# Reading side-chain replacements in a minibinder against a GNAT acetyltransferase

The target is an acetyltransferase (GNAT) family protein from Oceanotoga.

Target sequence: MNHDFFNFDEYKLKILDKTDYEIIKNLYEKCSDYFILSSNTKASNEDINELLFKLPPNKTLEDKFIFGMFLKDNLIGVIDLIKNFPEKYEWIIGLFLIDPSKRKQGFGKMFHNKLLEFAKSNNAKSIRIGVIEENIDGIKFWENIGYKKTDEISMKIKNKNHIVDIMKLKL

Starting minibinder, 64 residues: MTFETDINAVFTPETLRLKEEANRARARKFREGHLEYRRRRAARGEPDPNPDPNWEQTYPGARI

All structures and binding changes here are computed, and none has been confirmed by measurement.

## R26E/R44S

Is R26E/R44S predicted to bind better than the starting design? No, far worse. In the binder's first helix, Arg26 packs against target Ile15 and Ile66 and hydrogen-bonds to the backbone of Leu61 and Lys64, while binder Arg44 pairs with target Glu46. Glutamate cannot donate those hydrogen bonds and serine cannot form a salt bridge. Either loss could explain why the variant has no reliable placement.

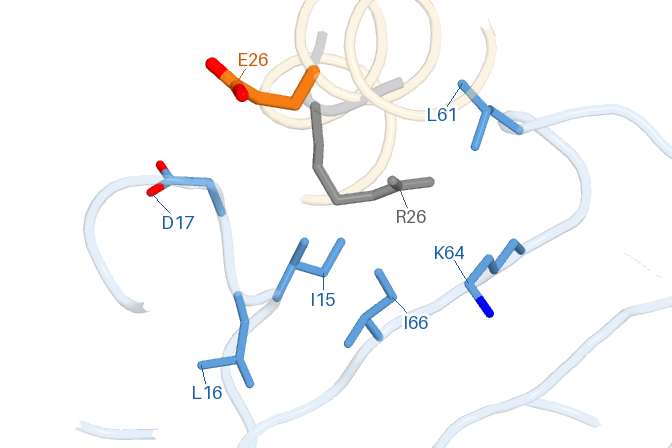
R26E overlaid on the earlier pose near target Ile15, Leu61, Lys64 and Ile66, with the old side chain gray, the new one orange and target residues blue. Here and below, any dashes link polar atoms that lie close in one sampled model; the text follows the consensus of the predictions, so the two can differ.

## L16F/F30A/G33H

Is L16F/F30A/G33H likely to gain or lose affinity? It is likely to lose a great deal. Binder Leu16 rests on target Phe118 and Ser121, binder Phe30 covers a patch including target Leu52 and Phe53, and binder Gly33 grazes that same Phe53. The replacements hollow out one helix position and add bulk at two others, but the modelled pose is too uncertain to show which matters.

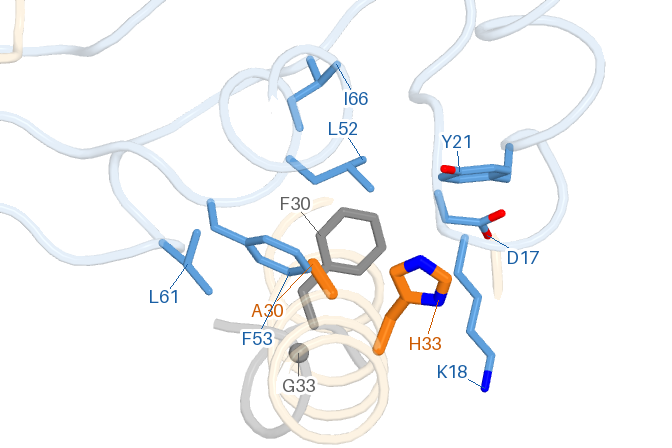
F30A and G33H near target Lys18, Leu52 and Phe53.

## N23S/N54S

Is binding preserved, improved or reduced following N23S/N54S? The prediction is sharply reduced binding, with no settled pose. Binder Asn23 hydrogen-bonds from the first helix to the backbone of target Glu62 and Lys64, whereas binder Asn54 has no lasting partner. Position 23 is thus the likelier cause: serine may be too short to bridge those backbone groups.

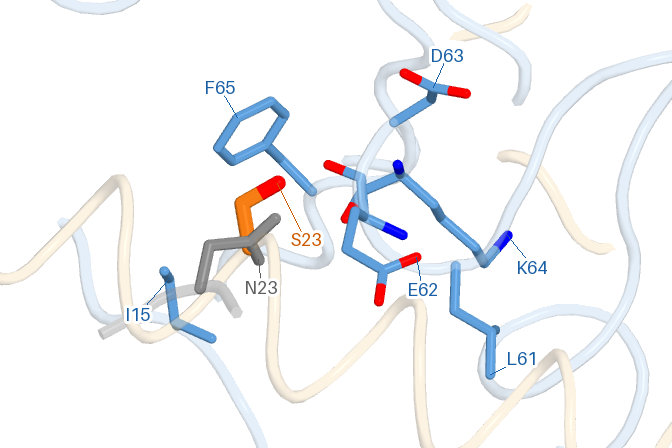
N23S overlaid on the earlier pose near target Glu62, Lys64 and Phe65.

## F3Y/I7L/A27L

Is F3Y/I7L/A27L predicted to be the better binder? No, it fares much worse and cannot be placed with confidence. Binder Phe3 pairs its backbone with target Ile15. The binder's loop residue Ile7 nestles among target Tyr11, Met110, Phe111 and Lys114, and its helical Ala27 meets target Leu61 and Glu62. Leucine might fit the first site poorly or crowd the second.

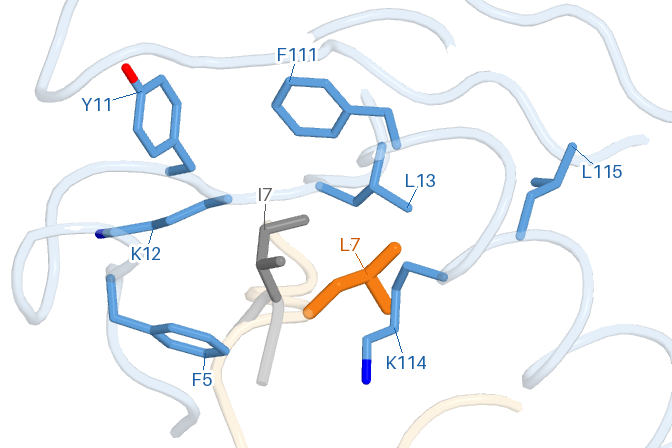
I7L overlaid on the earlier pose near target Tyr11, Phe111 and Lys114.

## D6E/N8E/R26Y

Should D6E/N8E/R26Y gain or lose affinity? A large loss is expected, and the docking becomes uncertain. Binder Asp6 already lies near the like charge of target Asp9, and binder Asn8 only brushes target Lys114. The glutamates make this stretch more acidic, which may add repulsion. Tyrosine at binder position 26 is also unlikely to reproduce arginine's hydrogen bonds to the target backbone.

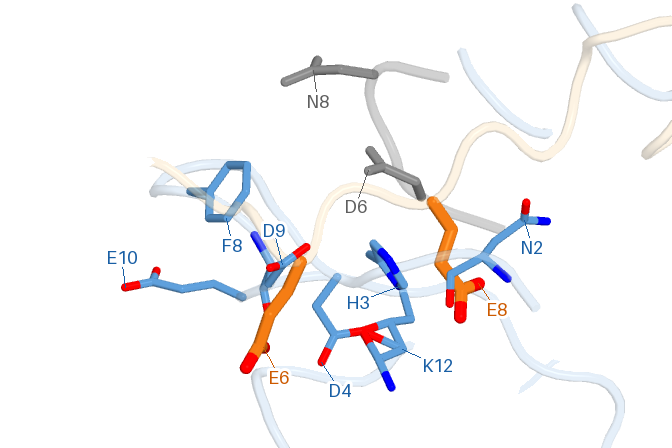
D6E and N8E overlaid on the earlier pose near target Asp4, Asp9 and Glu10.

## N23T/F30N/E56K

What happens to binding following N23T/F30N/E56K? It is predicted to be reduced, without a dependable pose. The binder gives up the backbone-binding amide of Asn23 and the ring of Phe30. In its second helix, Glu56 forms a salt bridge with target Arg128, so lysine could turn attraction into repulsion. The three effects cannot be separated.

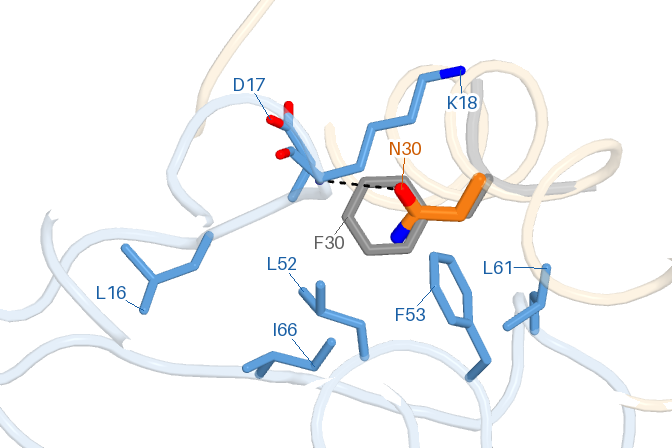
F30N near target Lys18, Leu52 and Phe53.

## E4Q/Y59N

Is E4Q/Y59N predicted to bind better? No, far worse. Glu4, on the binder's strand, pairs with target Lys12, and the binder's loop residue Tyr59 lies against target Lys54 and Gly94. Glutamine removes the charge and asparagine removes the broad ring, either of which might account for the failure to dock convincingly.

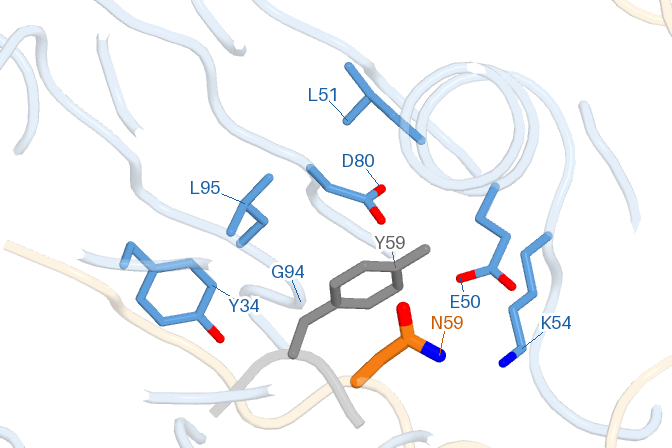
Y59N near target Lys54, Asp80 and Gly94.

## N23M/G33Y/Y37E

Is N23M/G33Y/Y37E likely to gain or lose affinity? It is likely to lose heavily, and no clear binding position emerges. Methionine lacks the hydrogen-bonding amide of binder Asn23, and tyrosine adds bulk at binder position 33, beside target Phe53. Binder Tyr37 lies across target Asn49, Glu50, Phe53 and Lys54, where glutamate would offer less surface and could be repelled by Glu50.

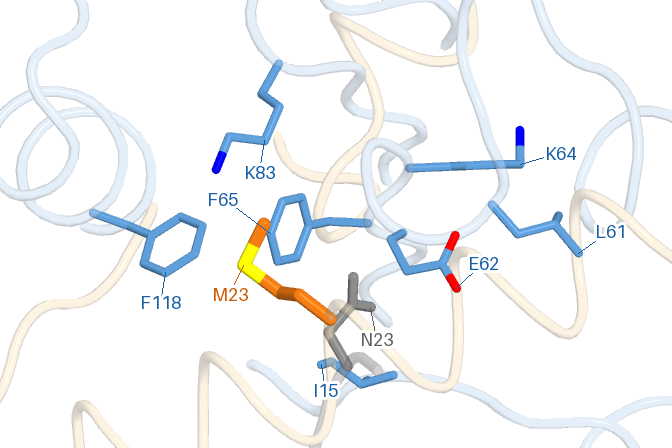
N23M overlaid on the earlier pose near target Glu62, Lys64 and Phe65.

## T5I/T58D

Is binding preserved, improved or reduced following T5I/T58D? It is predicted to improve, and this candidate becomes the current lead. Binder Ile5 keeps threonine's backbone pairing with target Leu13 and its packing on Lys114, and also reaches target Phe67 and Phe118. Isoleucine suits both a strand and aromatic neighbors.

In the binder's second helix, Thr58 hardly meets target Lys54, whereas Asp58 makes a salt bridge and a backbone hydrogen bond with it. Both replacements plausibly help, though some contacts are lost, including those of binder Asn50 with target Pro57 and Asn58.

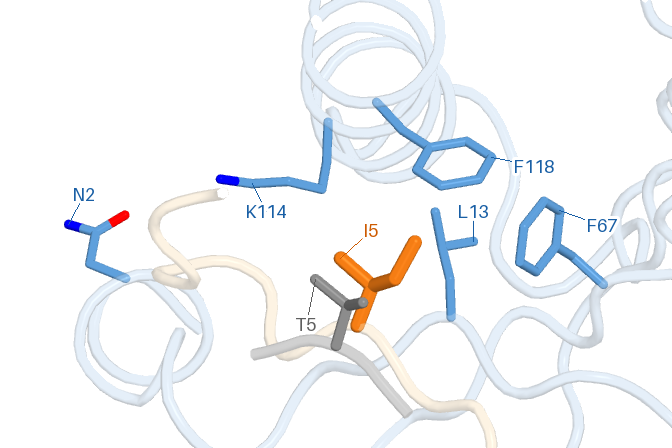
T5I near target Leu13, Phe67, Lys114 and Phe118.

## N23T/F30N/D58T

Is N23T/F30N/D58T predicted to bind better than the current lead? No, much worse, and its placement is unreliable. Restoring threonine at binder position 58 removes the charge that pairs with target Lys54, while Asn23 and Phe30 are again replaced. Every candidate without binder Asn23 has fallen behind, which suggests its hydrogen bonds matter, though it never changes alone.

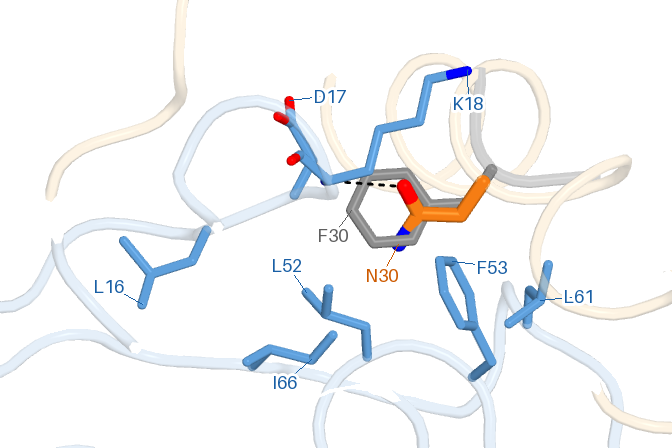
F30N beside target Asp17, Leu52 and Phe53.

## E4D/D6Y/F30Y

Should E4D/D6Y/F30Y gain or lose affinity? A steep loss is predicted. Aspartate at binder position 4 keeps the charge but has less reach toward target Lys12. Binder Asp6 only skims the target, and tyrosine there adds a large ring. At binder position 30, tyrosine brings a hydroxyl near target Leu52 and Phe53. With no trustworthy pose, the contacts leave the cause open.

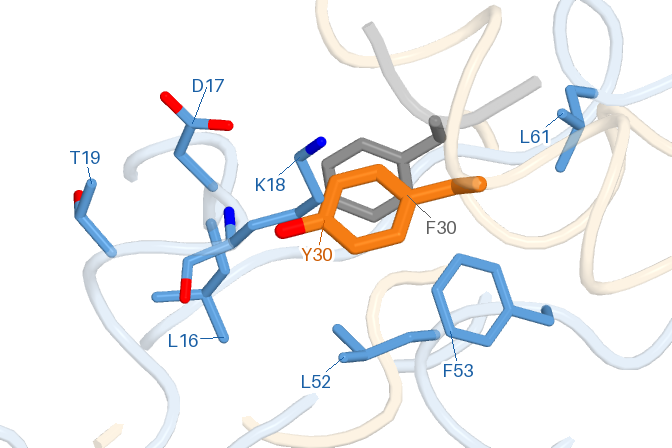
F30Y overlaid on the earlier pose near target Asp17, Lys18, Leu52 and Phe53.

## K19A/A25E/H34L

How does binding respond to K19A/A25E/H34L? It is predicted to improve greatly, and all three replacements carry forward in the current lead. Binder His34 packs on target Phe53, Leu55 and Leu61 and hydrogen-bonds to the Phe53 backbone. Leucine gives up that bond but keeps the packing, and may better suit such nonpolar neighbors.

Binder position 19 remains marginal to the interface and position 25 has no steady contact, so they may act through the helix itself. Elsewhere, binder Glu4 gains a salt bridge to target Lys14, and binder Ile64 pairs its backbone with target Phe96. No single replacement can be given the credit.

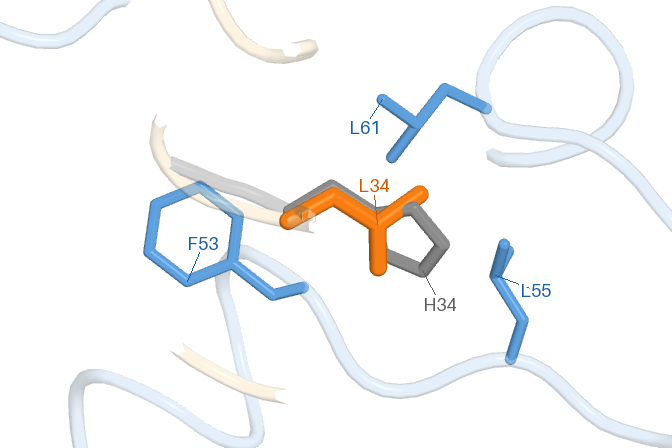
H34L among target Phe53, Leu55 and Leu61.

## E20M/F30D

Is E20M/F30D predicted to be the better binder? No, it is comparable, so the current lead stays. Binder Glu20 has no regular partner, while Met20 reaches target Phe65 and Phe118. Binder Asp30 loses phenylalanine's packing on target Asp17 and Leu52 but still touches Lys18 and Phe53, adding a hydrogen bond to the Lys18 backbone. Binder Lys29 loses its salt bridge to target Asp17. Gains may offset losses, and the ring at position 30 appears dispensable in this setting.

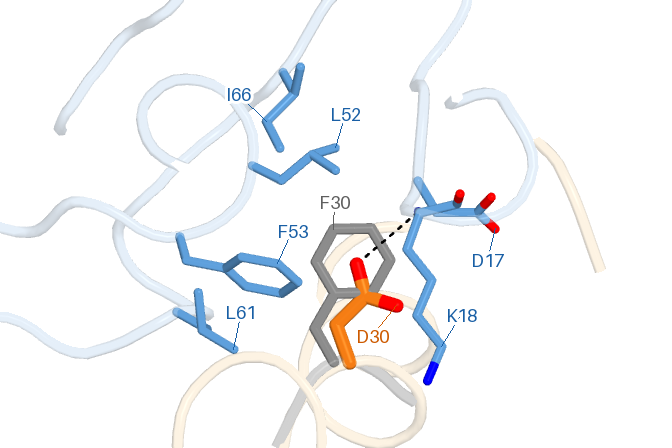
F30D near target Asp17, Lys18 and Phe53.

## K29R/I64V

Is K29R/I64V likely to gain or lose affinity? Probably neither, and the current lead is kept. Binder Arg29 retains lysine's salt bridge to target Asp17 and backbone hydrogen bond to Lys18, so either positive side chain seems to serve. At the binder's tip, Ile64 pairs with target Phe96 and packs on Gly138 and Phe141. The smaller valine rests on target Trp142 instead.

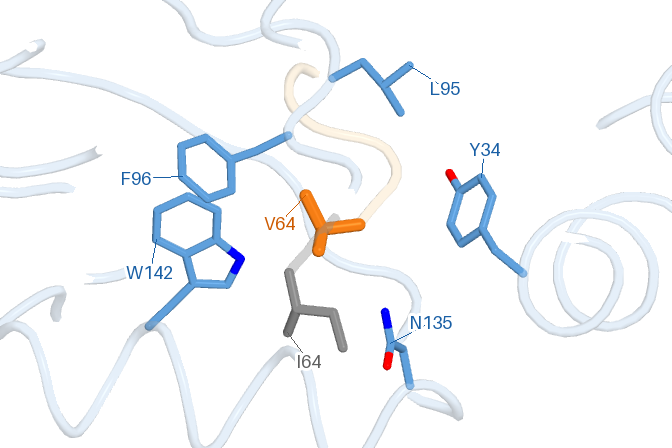
I64V near target Phe96 and Trp142, with the old binder overlaid on the new pose.

## E20M/I64V

Is binding preserved, improved or reduced following E20M/I64V? It is predicted to be preserved, leaving the current lead in place. Binder Met20 again meets target Phe65 and Phe118, with no evident net benefit. Binder Val64 now lies against target Tyr34, Leu97 and Arg103, and binder Ala62 loses its contacts with target Ile129 and Gly130. The tail seems to have several similarly favorable arrangements.

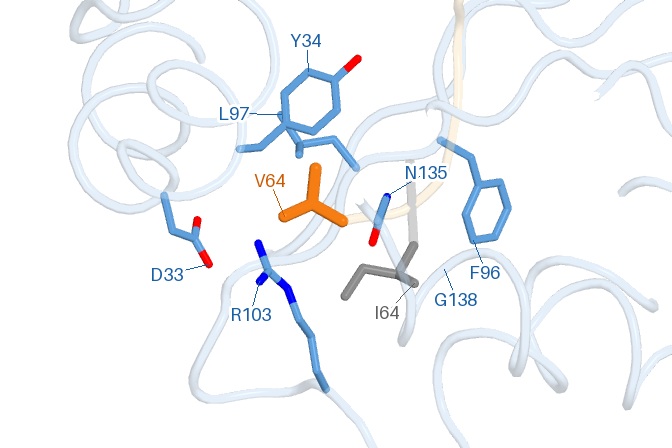
I64V near target Tyr34, Leu97 and Arg103.

## A19K/Q57L

Is A19K/Q57L predicted to bind better? No, far worse, with no well-defined pose. Gln57, in the binder's second helix, hydrogen-bonds to the backbone of target Ser154 and Lys156 and packs on Met155. Leucine's side chain cannot make those bonds. Binder Ala19 only grazes the target, and earlier leads dock with lysine there, so position 57 is the stronger suspect, though the reversion may contribute.

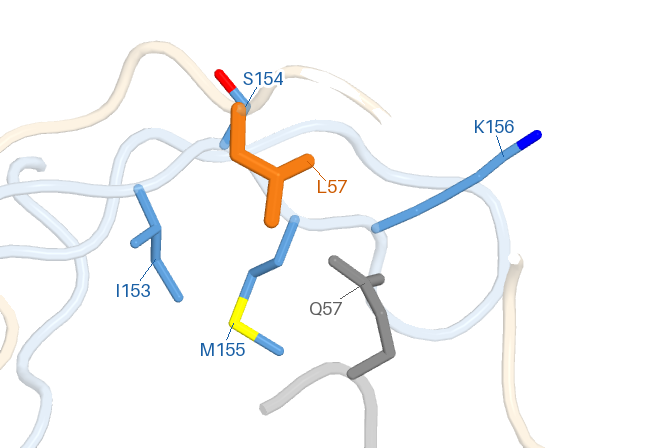
Q57L overlaid on the earlier pose near target Ser154, Met155 and Lys156.

## F11Q/Y59E

Should F11Q/Y59E gain or lose affinity? It is expected to lose much of it, and its position on the target becomes doubtful. Binder Phe11 packs against target Lys114, Glu117 and Phe118, while binder Tyr59 contacts target Lys54, Leu55, Pro56, Ile82 and Gly94. Both loop rings give way to flexible polar side chains, which probably cover these surfaces poorly.

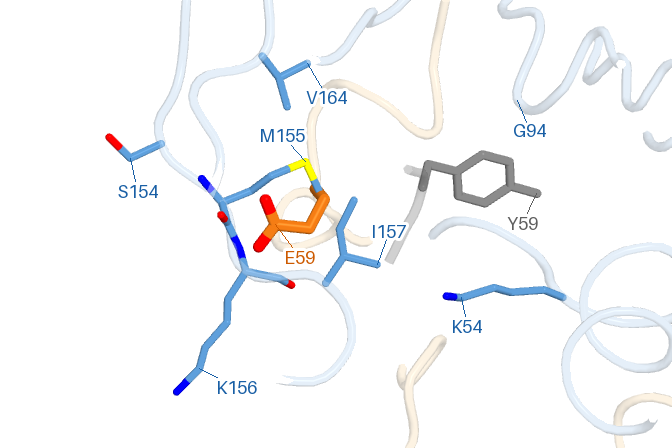
Y59E overlaid on the earlier pose near target Lys54, Gly94 and Met155.

## E20M/F30D/I64V

What happens to binding following E20M/F30D/I64V? It is predicted to be preserved, so the current lead is retained. Binder Met20 packs on target Phe65 and Phe118, and binder Asp30 on target Lys18 and Phe53. Binder Val64 keeps the backbone pairing with target Phe96 and touches Phe141 and Trp142. As E20M/I64V also matches the lead, adding F30D appears to cost little, even though binder Lys29 again loses its salt bridge.

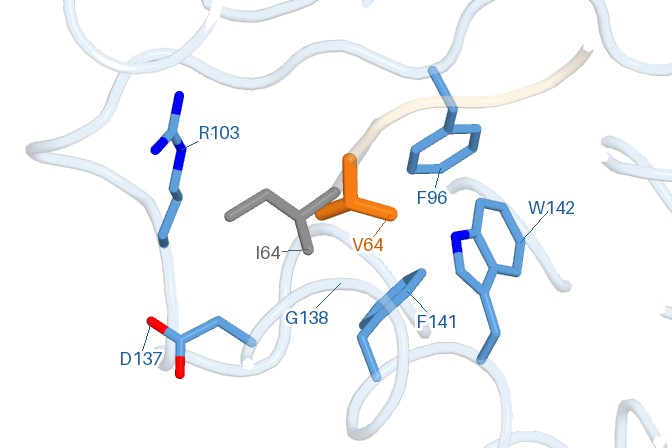
I64V near target Phe96, Phe141 and Trp142.

## The resulting design

The best design overall carries T5I/K19A/A25E/H34L/T58D. It has a confidently modelled interface and is predicted to bind far better than the start.

Final sequence: MTFEIDINAVFTPETLRLAEEANRERARKFREGLLEYRRRRAARGEPDPNPDPNWEQDYPGARI

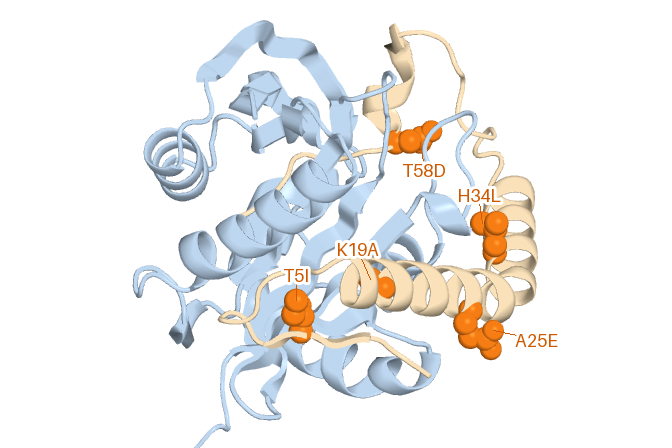
The final complex, with the target pale blue, the binder pale orange and side chains that differ from the start as orange spheres.

## What the predictions favor

Because replacements come in groups, these preferences are inferences. At the binder's N-terminus, the predictions favor a strand paired with target Tyr11, Leu13 and Ile15, carrying Ile5 and presenting Glu4 to target Lys12 and Lys14. Binder Ile7 and Phe11 supply hydrophobic packing around target Phe111 and Phe118.

Along the first helix, they favor hydrogen-bonding Asn23 and Arg26 against the target backbone from Leu61 to Lys64. Nonpolar Leu34 suits target Phe53, Leu55 and Leu61, with the binder's Tyr37 ring alongside. Toward the C-terminus, they favor binder Glu56 opposite target Arg128, Gln57 against the backbone of target Ser154 and Lys156, and Asp58 and an aromatic Tyr59 near target Lys54.

There is latitude in the binder for methionine at 20, arginine at 29, valine at 64 and, alongside Met20, aspartate at 30. The changes to avoid are those that strip side chains bonding to the target backbone, remove or reverse the charges at binder positions 4 and 56, or put polar residues in place of the rings at 11, 37 and 59.